Engineer: The target is a ribonuclease R winged-helix domain-containing protein from Morganellaceae: MYEEQIIKLLSEERWLCSWTLRYRLEKRYDIKITNKVLRKHLNTLENKGIVKRDPLYSRSNSIFWELVK

The starting design, our first reference, is a 91-residue minibinder: ESYKQKIINMIRKAKKAKTKEALQNALAEILDVFQEGDESEEVYESEEDMIKIEKAASILQSLFNYLRKSGSPDVMEKVKKKLSEVLKILN

Where do they meet?

Analyst: Binder helices 2 and 3 cover a surface rich in aromatics, including target W15, W19, Y23, Y57 and F64. All structures and binding outcomes here are computed, not measured.

Engineer: Does the Q61→T variant weaken or strengthen the predicted association?

Analyst: Weakens it. On helix 3, Q61 hydrogen-bonds to target T20 and the backbone of W15 and C17, and rests against L16. The variant has no reliable pose, but threonine is probably too short to bridge those partners.

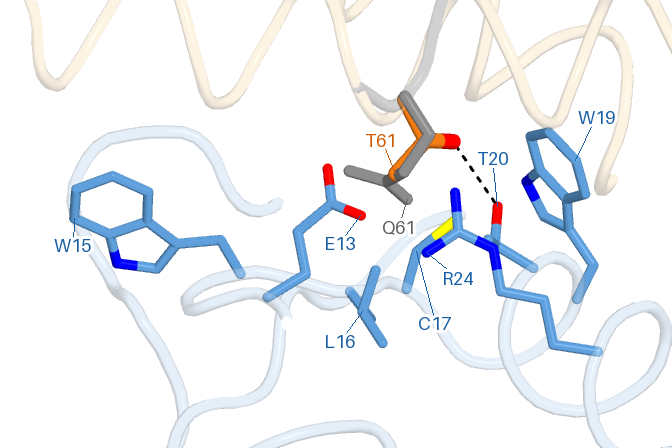
Q61→T, old side chain gray and new orange, with target W15, C17 and T20 in blue. Only one of the repeated predictions is pictured each time, with dashes for its possible hydrogen bonds; the discussion ignores those that don't recur across predictions.

Engineer: Is R68→I expected to bind less or more avidly than the reference?

Analyst: Less avidly. R68, on helix 3, lies against target W15 and Y57 and forms a salt bridge with target D54. Isoleucine's placement is uncertain, but it cannot supply that charge.

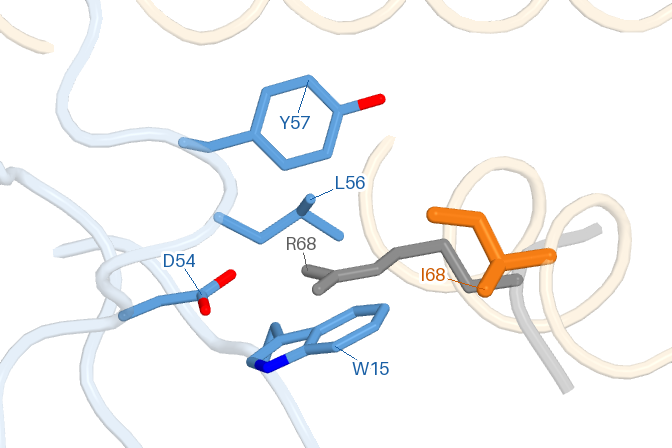
R68→I with target W15, D54 and Y57.

Engineer: True or false: Q61→V would outperform the reference in predicted binding.

Analyst: False, it would underperform. No dependable pose emerges. Valine, like threonine, is short and branched, suggesting that this position needs glutamine's reach and amide.

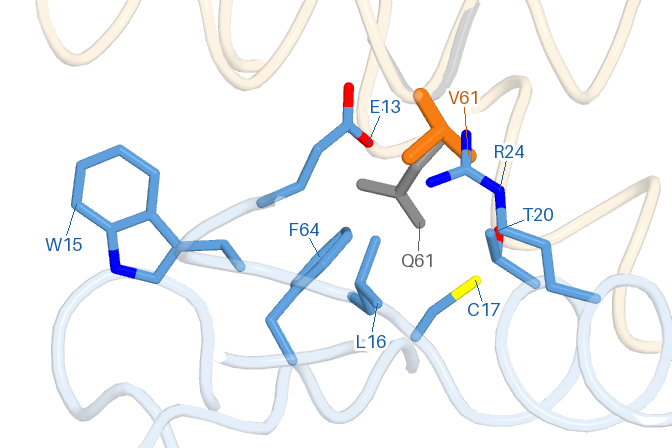
Q61→V, overlaid on the reference pose, with target W15, C17 and T20.

Engineer: Which is modelled to bind more tightly, L31→K/F34→Y/S62→H or the reference?

Analyst: The reference. On helix 2, L31 meets target F64 and F34 meets target W19; S62, on helix 3, grazes target E13 and R24. Lysine may suit a nonpolar contact poorly, but the pose is unresolved and the changes cannot be separated.

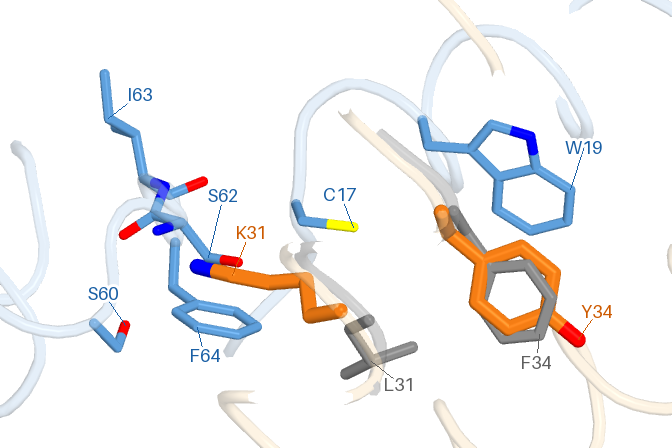
L31→K/F34→Y, overlaid on the reference pose, with target W19 and F64.

Engineer: Is A28→Q predicted to reinforce the interaction?

Analyst: No, to undermine it. A28, on helix 2, only brushes target Y57 and F64. Glutamine may crowd those rings, though no trustworthy pose confirms this.

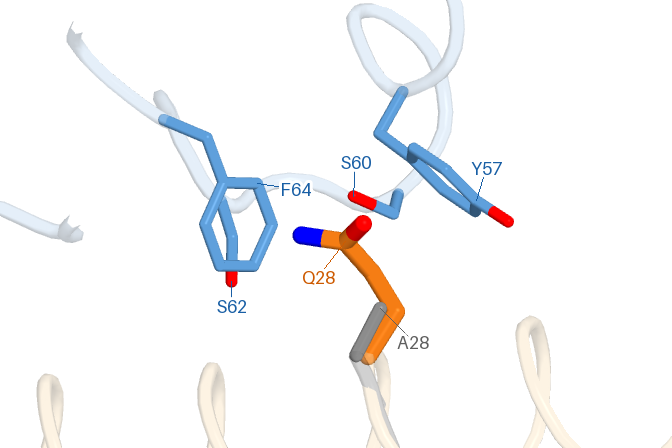
A28→Q, overlaid on the reference pose, with target Y57 and F64.

Engineer: Does L31→V/Q35→L/R68→F weaken or strengthen the modelled association?

Analyst: Weakens it, and the placement is uncertain. It shortens the side chain facing target F64, removes a helix 2 amide near target W19 and N35, and gives up the charge paired with target D54. Any of these could contribute.

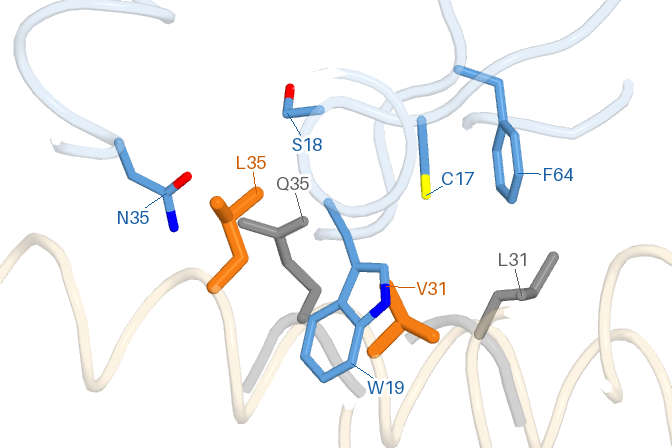
L31→V/Q35→L with target W19, N35 and F64.

Engineer: Would E54→D bind less or more avidly than the reference?

Analyst: Less avidly, by prediction. Binder E54, on helix 3, lies along target W19 and Y23. Aspartate keeps the charge but is one carbon shorter, so lost reach is plausible, although its pose is unsettled.

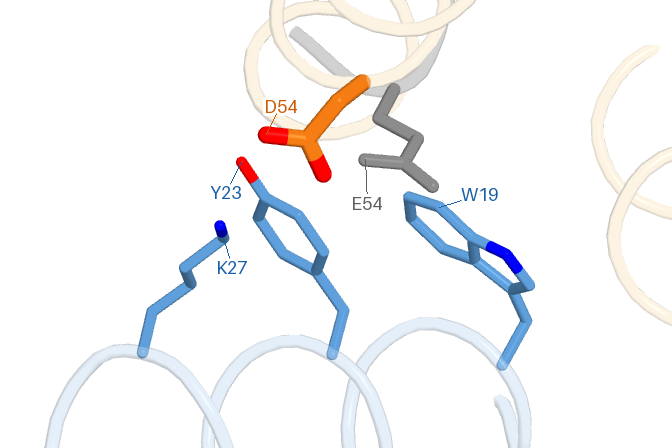
E54→D, overlaid on the reference pose, with target W19 and Y23.

Engineer: True or false: Q24→W/A28→E/R68→V would beat the reference in computed binding.

Analyst: False, it would fall short. Q24, on helix 2, hydrogen-bonds to target Y57, which binder A28 and R68 also border. Without a firm pose I cannot assign blame, though single changes at 28 and 68 also fare poorly.

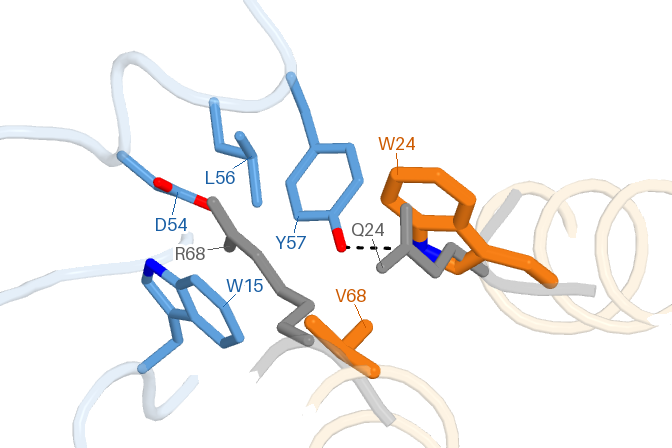
Q24→W/R68→V with target W15, D54 and Y57.

Engineer: Compare L31→V alone with the reference: which binds more tightly?

Analyst: The reference is predicted to, so we still keep the starting design. The variant cannot be placed reliably; valine stays nonpolar but may not reach target F64 as leucine does.

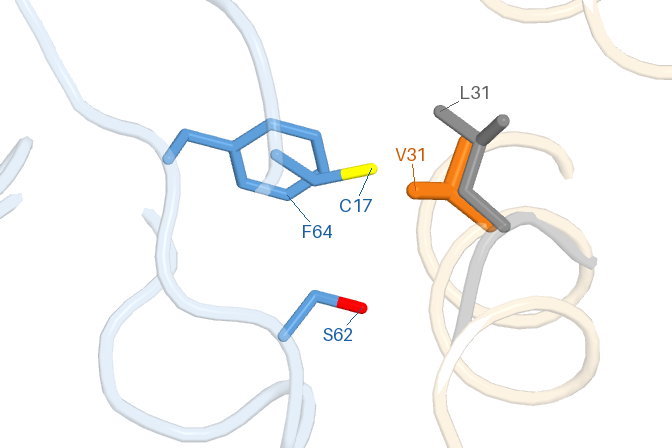
L31→V, overlaid on the reference pose, with target C17 and F64.

Engineer: Is the interaction likely to be reinforced by E29→D?

Analyst: Yes, the predicted gain is large. E29, on helix 2, has no stable partner, whereas D29 forms a salt bridge with target R59. Binder N25 and D32 also engage R59, and N25 meets target Y57, although Q24 loses its hydrogen bond there. The shorter acid seems to seat this helix against the target loop. This variant becomes the reference.

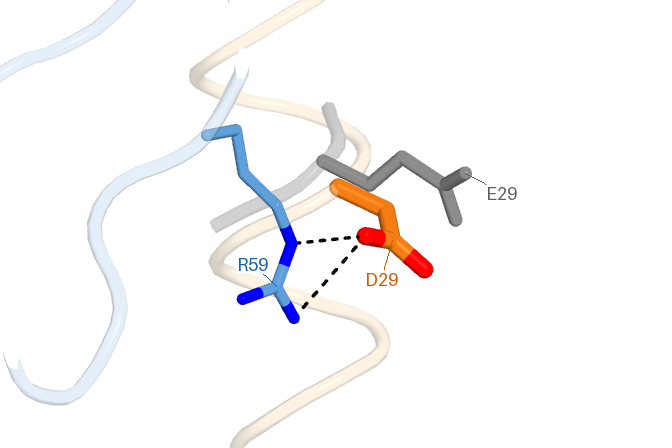
E29→D with target R59.

Engineer: Does N65→Y weaken or strengthen the predicted association?

Analyst: Weakens it greatly. N65, on helix 3, touches target W15 and hydrogen-bonds to the backbone of R14 and W15. The variant lacks a credible pose; a bulky ring probably cannot reproduce those close bonds.

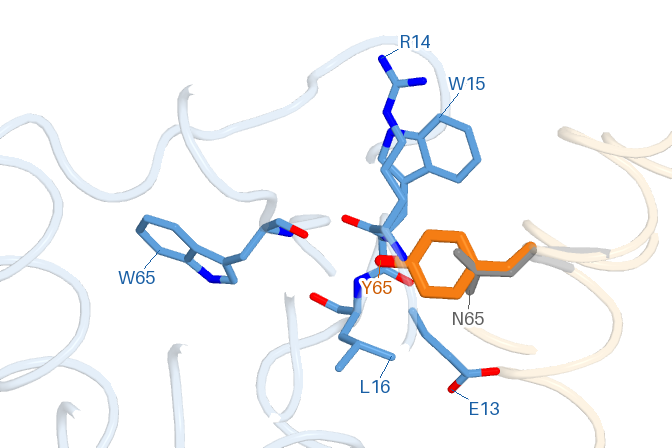
N65→Y, overlaid on the reference pose, with target R14 and W15.

Engineer: Is F34→L/E36→D/F64→R expected to bind less or more avidly?

Analyst: Far less avidly. In the reference, F34 contacts target W19, E36 on helix 2 contacts target N61, and binder F64 on helix 3 nestles against target Y57 and F64. A charge in that aromatic cluster may be costly, but no change is isolated and the geometry is unclear.

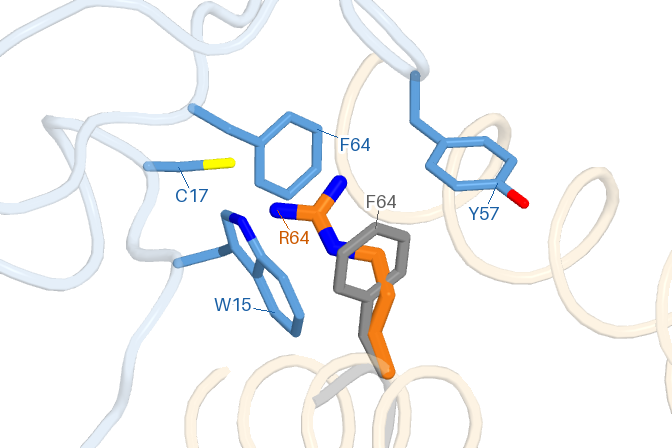
Binder F64→R, overlaid on the reference pose, with target Y57 and F64.

Engineer: True or false: Q24→L/K55→E/S58→D would outperform the reference in modelled binding.

Analyst: True, and all three carry forward. On helix 3, D58 replaces serine's hydrogen bonds to target R24 with a salt bridge and stays against target Y23, which position 55 only skims before and after. L24 keeps the contact with target Y57. Binder E21, A28 and L31 gain packing on target Y57, F64 and C17 respectively, while A28 leaves Y57. The charge pair may help, but credit belongs to the set.

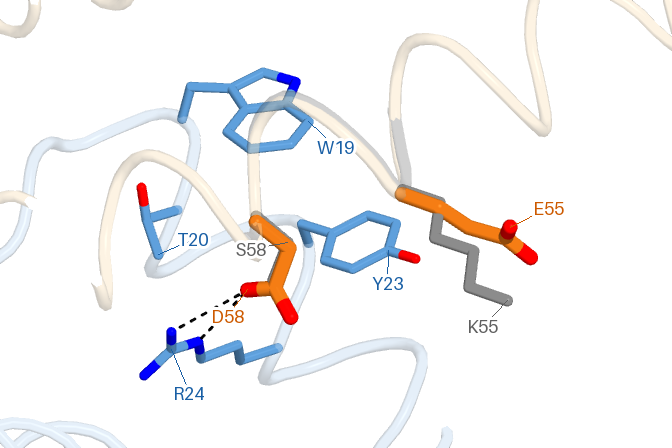
K55→E/S58→D with target Y23 and R24.

Engineer: Which is predicted to bind more tightly, Q35→L or the new reference?

Analyst: The reference. Leucine still touches target W19, N61 and S62 but loses glutamine's hydrogen bond to the W19 backbone. Binder D32's hydrogen bond and E36's packing with target N61 also go, as does E39's salt bridge with target R39. The amide apparently steadies this stretch.

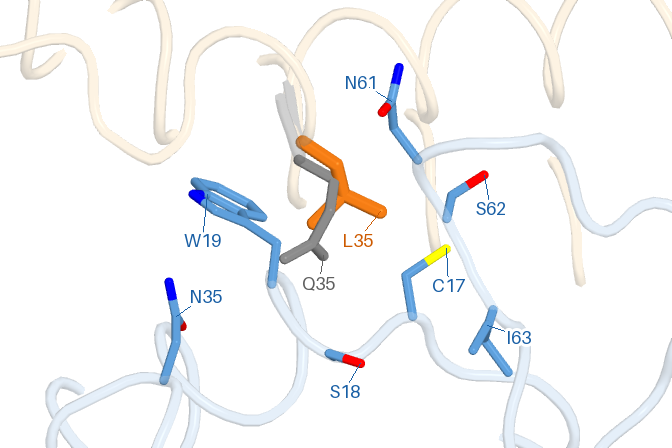
Q35→L with target W19, N61 and S62.

Engineer: Is D32→N expected to reinforce the interaction?

Analyst: No, to leave it about as is, so D32 stays. Both residues contact target R59 and hydrogen-bond to target S62 and the backbone of N61 and S62. Another bond to N61 disappears while binder A28 regains target Y57. The charge seems dispensable.

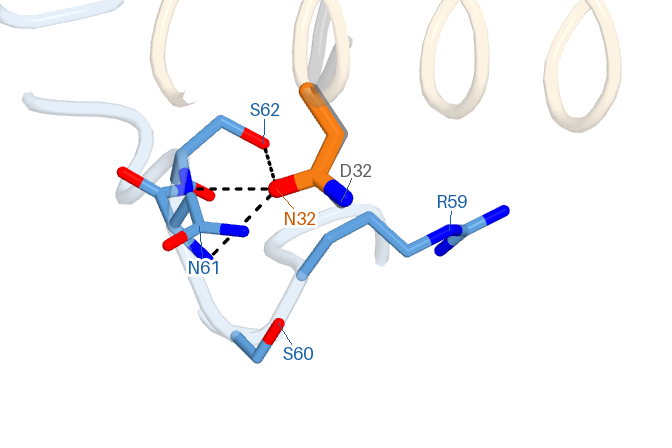
D32→N with target R59, N61 and S62.

Engineer: Does A57→G weaken or strengthen the computed association?

Analyst: Strengthens it, making this the reference. A57, on helix 3, presses against target W19, which glycine hardly reaches. Binder F34 now gains contact with that ring, Q35 hydrogen-bonds to target N35, and A28 meets target Y57. Glycine usually costs helix stability, but removing the methyl may let its neighbours settle closer.

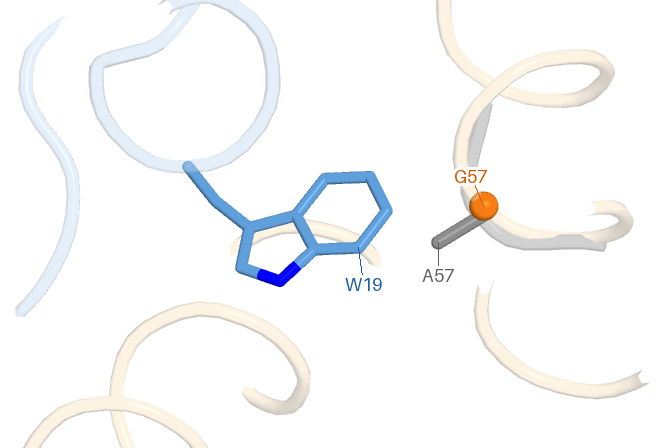
A57→G with target W19.

Engineer: Would E54→I bind less or more avidly than that reference?

Analyst: Less avidly, in the prediction. Isoleucine lies against target W19 and Y23 just as glutamate does, so the contacts do not explain the drop.

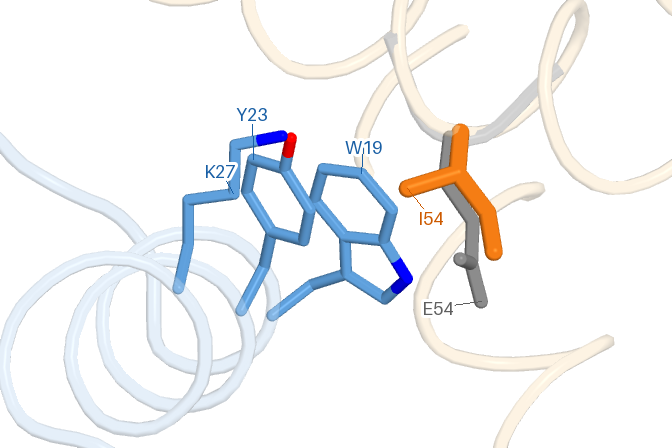
E54→I with target W19, Y23 and K27.

Engineer: True or false: E54→Q would outperform the reference in predicted binding.

Analyst: False, they would roughly tie, and E54 stays. Glutamine keeps both aromatic contacts. Taken with aspartate and isoleucine, this suggests that length and polarity matter more than charge.

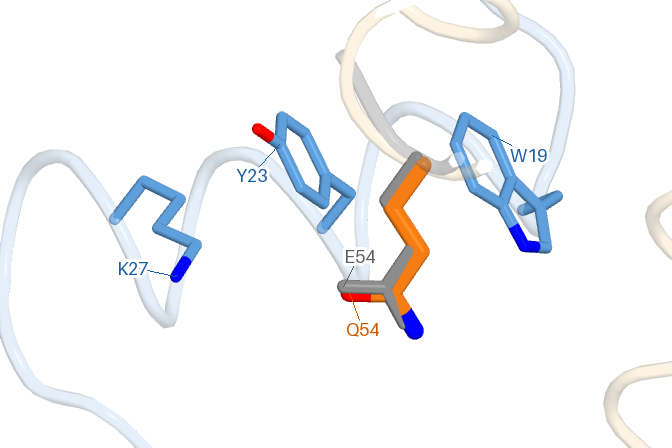
E54→Q with target W19, Y23 and K27.

Engineer: Which design is best overall?

Analyst: Q24→L/E29→D/K55→E/A57→G/S58→D, predicted to bind far better than the start: ESYKQKIINMIRKAKKAKTKEALLNALADILDVFQEGDESEEVYESEEDMIKIEEAGDILQSLFNYLRKSGSPDVMEKVKKKLSEVLKILN

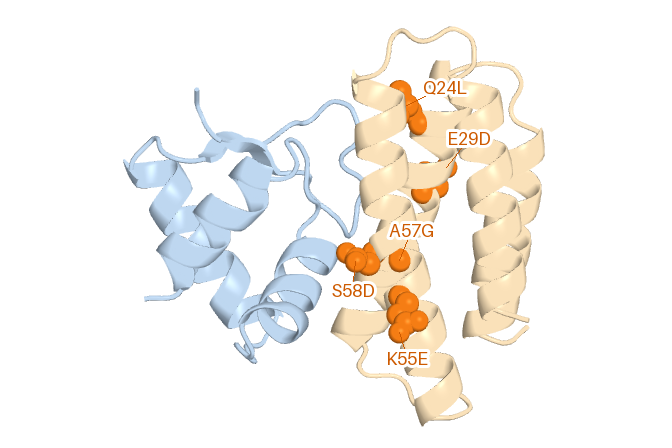
The final complex, target pale blue and binder pale orange, with side chains that differ from the start as orange spheres.

Engineer: What does this target want from a binder?

Analyst: The predictions favor amides at binder 35, 61 and 65 that bond to the target backbone, and nonpolar L31, F34 and F64 against its aromatics. They favor aspartate at 29 for target R59, arginine at 68 for target D54 and, less certainly, aspartate at 58 for target R24. Binder 28 and 57 do best small, 54 long and polar, and 32 accepts aspartate or asparagine. They disfavor shortening 31, 54 or 61, bulk at 28 or 65, and swapping the polar contacts at 35, 61 or 68 for hydrophobic ones.